The target was a GNAT family acetyltransferase from Alphaproteobacteria.

Target sequence: MIREATAADQSAVTALWEVCGLTRPWNDPVADFTRALGFDGSTVFVVEVDGLIVASAMTGYDGHRGWVYYLAVAPEHRQQGLARQLLTACEVWLAALGCPKVELMVRDGNPDAAVYEKLGWEAQPVRVFARCIAKRDA

Starting nanobody sequence: EVQLVESGGGLVQPGGSLRLSCTASGMIFNMLAMGWYRQAPGNQRELAATITDLGFTLYADSVKGRFTISRDKNTVYLQMNSLKPEDTAVYYCHLYDQDPSGRRLFYWGQGTQVTVSS

Predicted structure:
Amino acid sequence: MIREATAADQSAVTALWEVCGLTRPWNDPVADFTRALGFDGSTVFVVEVDGLIVASAMTGYDGHRGWVYYLAVAPEHRQQGLARQLLTACEVWLAALGCPKVELMVRDGNPDAAVYEKLGWEAQPVRVFARCIAKRDA
Amino acid sequence: EVQLVESGGGLVQPGGSLRLSCTASGMIFNMLAMGWYRQAPGNQRELAATITDLGFTLYADSVKGRFTISRDKNTVYLQMNSLKPEDTAVYYCHLYDQDPSGRRLFYWGQGTQVTVSS
Repeated sequence: MIREATAADQSAVTALWEVCGLTRPWNDPVADFTRALGFDGSTVFVVEVDGLIVASAMTGYDGHRGWVYYLAVAPEHRQQGLARQLLTACEVWLAALGCPKVELMVRDGNPDAAVYEKLGWEAQPVRVFARCIAKRDA
Repeated sequence: EVQLVESGGGLVQPGGSLRLSCTASGMIFNMLAMGWYRQAPGNQRELAATITDLGFTLYADSVKGRFTISRDKNTVYLQMNSLKPEDTAVYYCHLYDQDPSGRRLFYWGQGTQVTVSS
């Protein structure tokens, strides 16, 4: 069952993100989850099966584009269409905010890029440039 | 070639009920979602309710607990209970379809008027 997450889902969702290799030492997944639920322009969707959180997607609208982050499917539940279902929920949710286009980022060489193309997503001919703005001293 | 035919609008007193229906026909491939947006005079069009092909439902906060969306194949229904004057609006059926190439297609009905007044 797809639903929006609540604060009670925090530990299960962040554990799922870690199992799926989506967490990084320089990011705070608990803070990311909490902020996504607290900001009116974003949310987290989960798939619950028998009381267990087995998939998630974070989505948000920045006023120009919708974005999807933390798209996670537990290894034992993969290839069952859960990612497509979560992406559809994100698309519907973003459309309700007036969002015309949703995007996500995939690392170069990641084989999952082909899955998104089969789901009707288009690769964009752009480069992403990033800068850390809260740098830590060594 | 896609047509959305809405029905069920009308005039009701506060506290009353209405049931809207919308049937989609034409060249439809994979109906990802159907639902209802509404627009009151002087306001922007906003979501009222939507339902996806696998049963996920999304409601505006202002209608939660009073409106129920349901779907039977190509027809979507909106049961509107405990209606308030603030629910007065034109209600537009929408269809979110996906063609065989994966492209998303978004369609609107012509709208049906719902008026809640004493």

The structures and binding effects described here, however plausible, were computed and not measured.

The first round changed the binder's F to L at position 56 and Y to L at position 96, and predicted binding was greatly reduced. F56, in CDR2, had rested against target I2, F45 and A89, while Y96, in CDR3, had hydrogen-bonded to target E91 and touched V92. Leucine offered neither ring nor hydroxyl, but the variant could not be placed reliably, and either change may have been responsible.

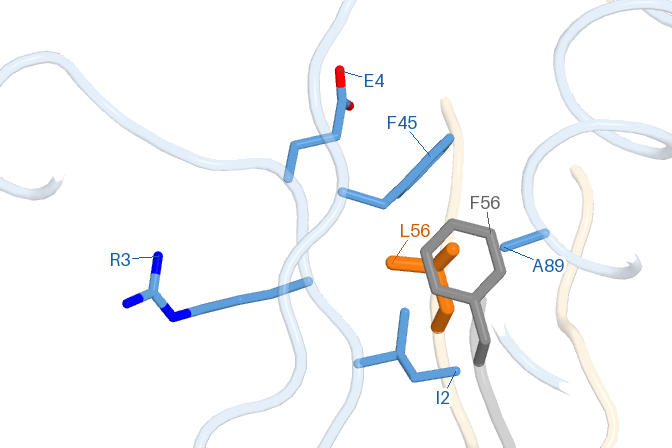
F to L at binder position 56, with the old side chain gray, the new one orange and target residues, including I2, F45 and A89, blue. Each close-up shows one of several predicted models, with close polar atoms joined by dashes; a bond that most other predictions lack is treated as absent in the text.

With L to S at position 32 and F to Y at position 56, the second round fell far short of the starting design in silico. Binder L32, in CDR1, had only grazed target R84 and T88. No dependable binding geometry emerged; an added hydroxyl may have suited the target's nonpolar patch poorly, although the serine could also have mattered.

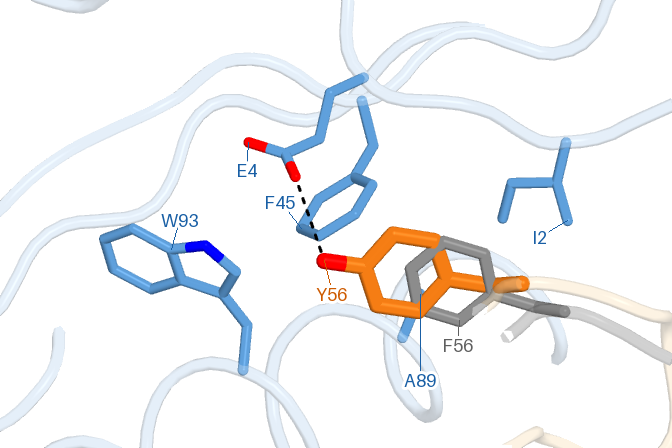
F to Y at binder position 56, near target I2, F45, A89 and W93.

Round three combined F to I at position 56 with G to L at position 102, for a large predicted loss. One change replaced a flat ring with a branched chain, and the other added bulk where CDR3 had brushed target L119 and G120. The new contacts were too uncertain to interpret.

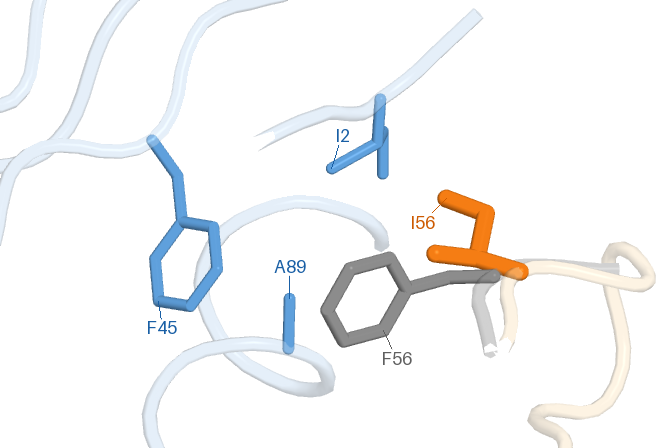
F to I at binder position 56, overlaid on the earlier pose beside target I2, F45 and A89.

In round four, L to K at position 54 and L to N at position 58 sharply reduced predicted binding. These CDR2 leucines had lain against the target, the first at Q85 and the second at V92 and W93. Polar replacements plausibly gave up hydrophobic contact, though no reliable complex was available to show it.

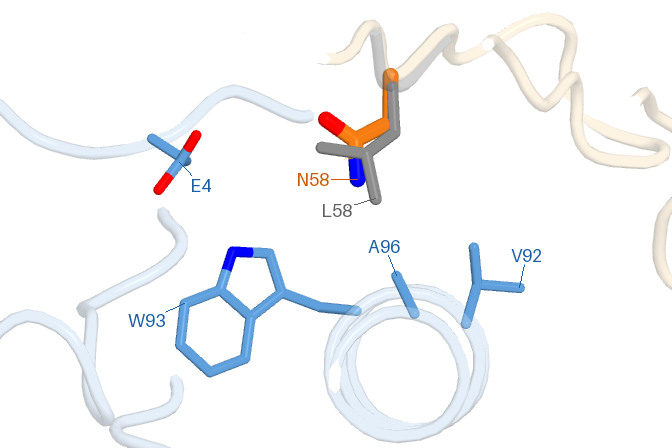
L to N at binder position 58, overlaid on the earlier pose beside target V92, W93 and A96.

Round five, A to S at position 33 with F to P at position 56, underperformed badly in silico. Binder A33 had made only marginal contact with target V92. Proline removed the aromatic ring and may have distorted CDR2, but the variant's placement was unresolved.

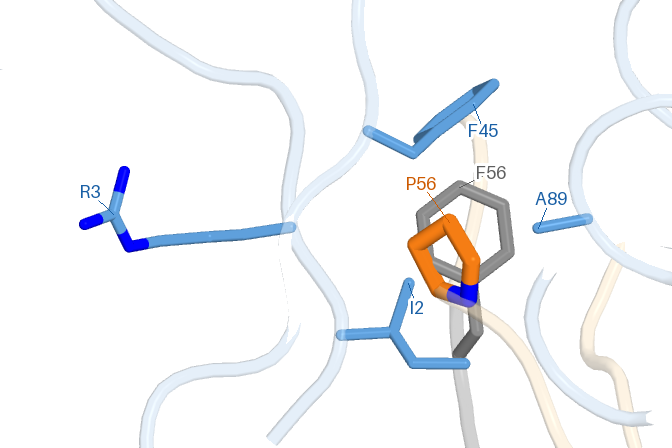
F to P at binder position 56, overlaid on the earlier pose beside target I2, F45 and A89.

The sixth round paired F to L at position 56 with L to F at position 58, and the predicted loss was again large. The swap preserved composition yet yielded no trustworthy complex, suggesting that the location of the ring mattered more than overall hydrophobicity.

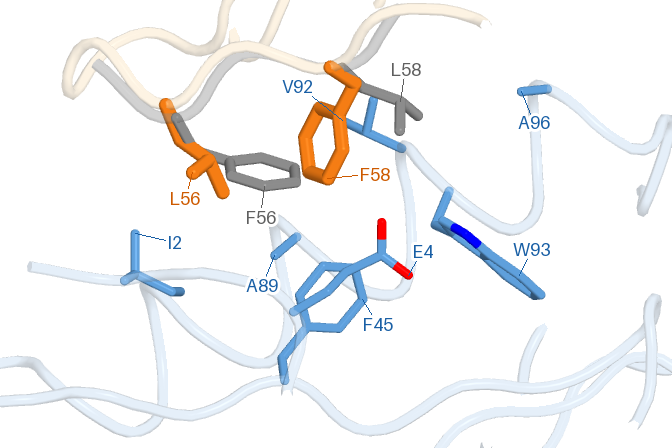
F to L at binder position 56 and L to F at 58, with target I2, F45, V92 and W93.

A to M at position 33 and L to I at position 54 came in round seven, and predicted binding was much reduced. Methionine might have crowded target V92, or isoleucine's branching might have fitted poorly against Q85. Without a credible pose, neither explanation could be preferred. The starting design remained the incumbent.

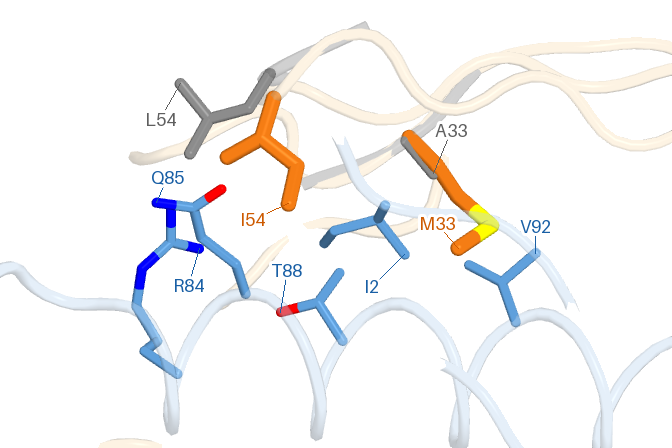
A to M at binder position 33 and L to I at 54, overlaid on the earlier pose near target Q85, T88 and V92.

Round eight changed L to Y at position 54 and G to M at position 102, and predicted binding was improved. Where leucine had met only target Q85, tyrosine also reached I2 and T88 and hydrogen-bonded to the backbone of Q85 and A89. Methionine settled against target L119 and G120, which glycine had scarcely reached. Either extension of the interface could have supplied the gain, and both passed into the new incumbent.

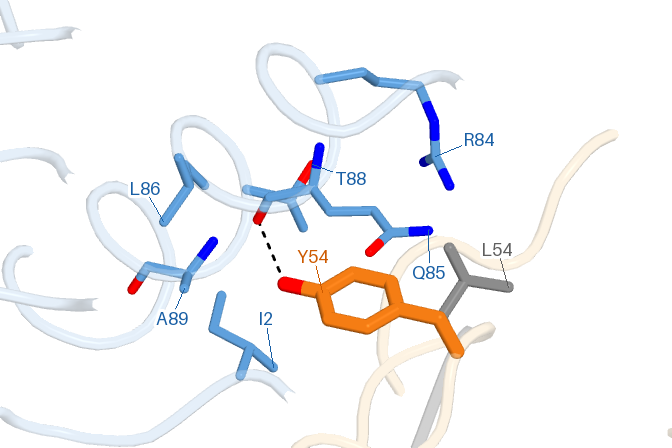
L to Y at binder position 54, among target I2, Q85, T88 and A89.

In round nine, L to M at position 32 with Y to D at position 54 brought a large predicted loss. Binder M32 made contact with target T88, but D54 retained only Q85, and binder F56 lost a contact it had acquired with target V92. A short, charged side chain was probably a poor substitute for the ring, although its effect was not isolated.

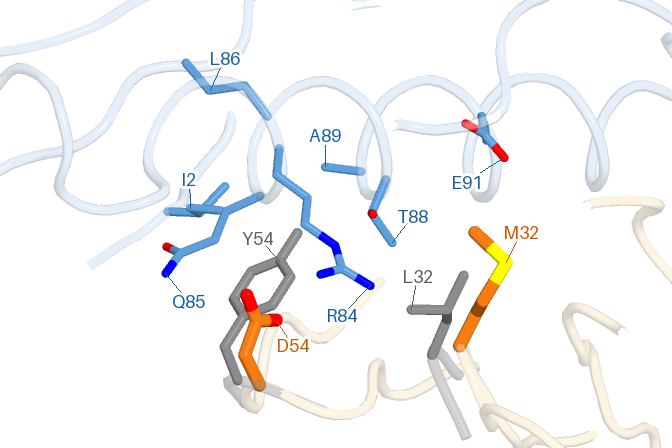
Y to D at binder position 54 and L to M at 32, with target I2, R84, Q85 and T88.

Round ten tested L to F at position 58 alone, which heavily underperformed the incumbent in silico. Leucine had fitted against target V92 and W93, whereas the variant had no well-defined pose. This site apparently could not accommodate the larger, rigid ring.

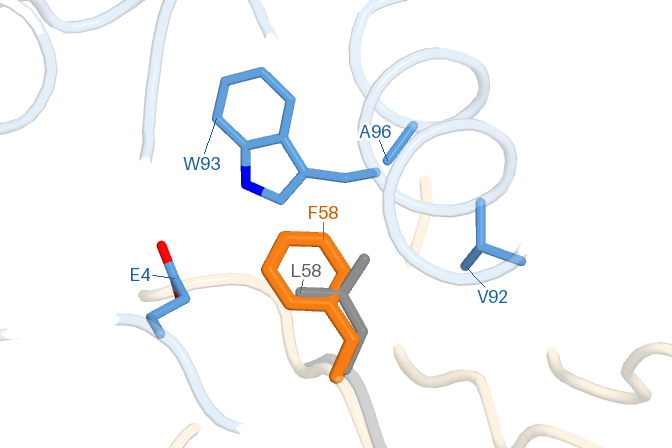
L to F at binder position 58, beside target V92, W93 and A96.

For round eleven, F to L at position 56 was joined by Y to T at position 96, greatly reducing predicted binding. The binder gave up one ring against target I2, F45, A89 and V92, and another against E91 and V92. Threonine was probably too short to keep the hydrogen bond to E91, though the new geometry remained uncertain.

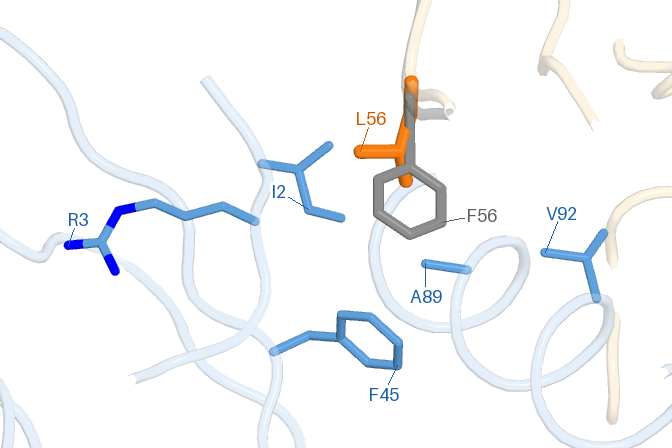
F to L at binder position 56, overlaid on the earlier pose near target I2, F45, A89 and V92.

Round twelve changed Y to F at position 54, which outperformed the incumbent in silico and was carried forward. The ring kept its contacts with target I2, Q85 and T88 while shedding the backbone hydrogen bonds. Nearby, target V92 gained contact with binder T52 and lost it with binder L58. The hydroxyl thus seemed dispensable, perhaps because its bonds did not repay the cost of removing it from water.

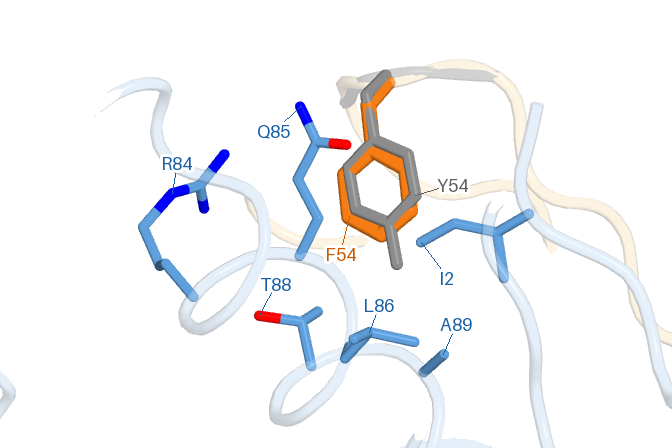
Y to F at binder position 54, among target I2, Q85, T88 and A89.

F to H at position 56 and L to G at position 58 gave a large predicted loss in round thirteen. Histidine brought polarity to a hydrophobic site, and glycine removed the side chain that had met target W93. Either could explain why the binder found no convincing placement.

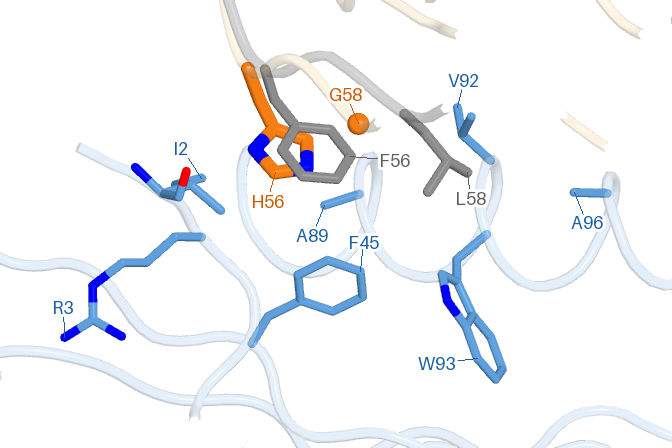
F to H at binder position 56 and L to G at 58, with target I2, F45, A89 and W93.

In round fourteen, D to E at position 53 and L to M at position 58 left predicted binding far below the incumbent's. Binder E53 preserved the salt bridge to target R84, and M58 touched both V92 and W93 of the target. However, binder F54 traded target I2 and T88 for R84, and binder T52 moved from target V92 to T88. The longer side chains may have displaced CDR2 even while keeping their own partners.

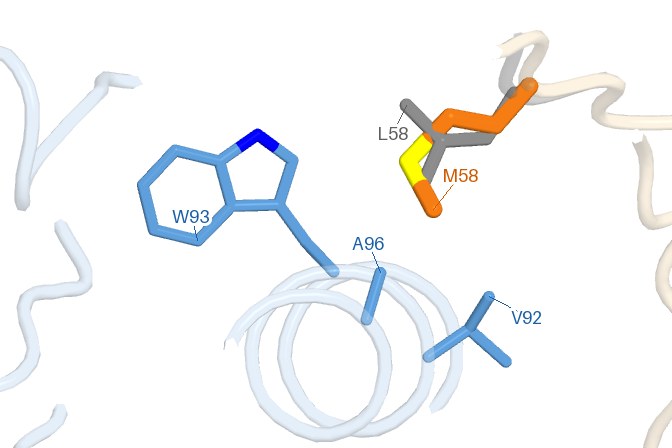
L to M at binder position 58, beside target V92, W93 and A96.

Round fifteen changed F to W at position 54, at a large predicted loss. Tryptophan still met target I2 and Q85 but no longer T88. Target V92 regained binder L58 while losing binder T52, F56 and Y96, suggesting that the bulkier ring disturbed the fit well beyond its own site.

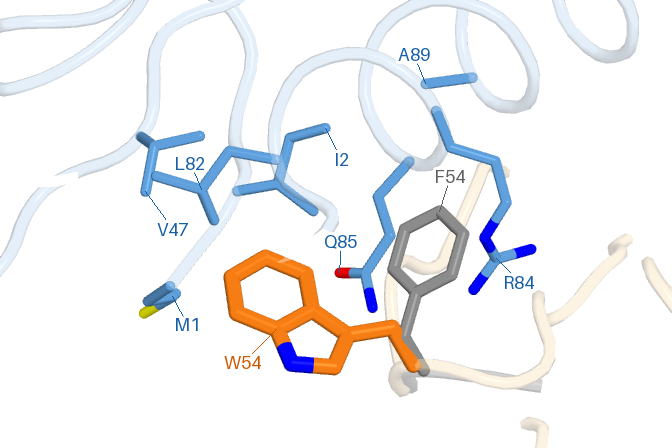
F to W at binder position 54, near target I2, R84, Q85 and A89.

With F to A at position 54, round sixteen underperformed by a wide margin in silico. A methyl group presumably could not span target I2, Q85 and T88 as the ring had, and no reliable complex was obtained.

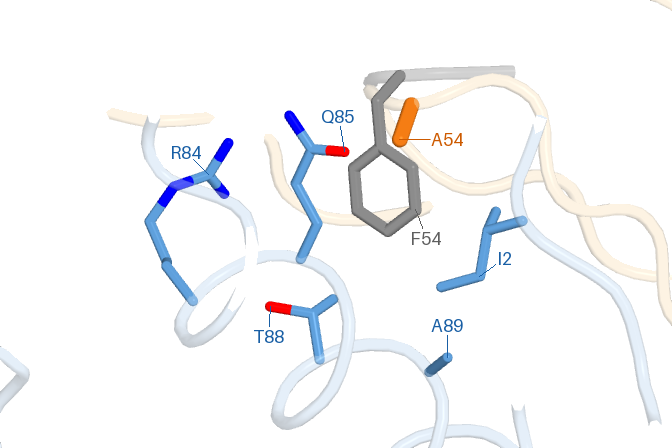
F to A at binder position 54, near target I2, Q85 and T88.

The best design was therefore that of round twelve, carrying L to F at position 54 and G to M at position 102. Its predicted binding was greatly improved over the start, and its interface was modelled with confidence.

Final sequence: EVQLVESGGGLVQPGGSLRLSCTASGMIFNMLAMGWYRQAPGNQRELAATITDFGFTLYADSVKGRFTISRDKNTVYLQMNSLKPEDTAVYYCHLYDQDPSMRRLFYWGQGTQVTVSS

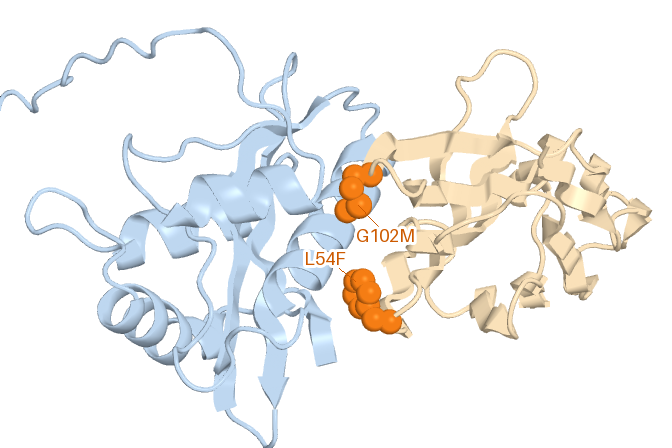
The whole final complex, with the target pale blue, the binder pale orange and the side chains that differ from the start as orange spheres.

For this target, the predictions favored a closely fitted, largely hydrophobic CDR2: phenylalanine at 54 against target I2, Q85 and T88, phenylalanine at 56 against target I2, F45, A89 and V92, and leucine at 58 against target W93. Binder T50 and T52 covered target V92, and binder L47 met target A96. Polar contacts linked binder D53 to target R84 and binder Y96 and R104 to target E91, while binder M102 lay against target L119 and G120; none of these supporting residues was tested alone.

The predictions disfavored a much smaller or larger side chain at binder position 54, and phenylalanine at 58. Charge at 54, other substitutes for L58 and every tested replacement of F56 or Y96 also accompanied large predicted losses, though always alongside a second change.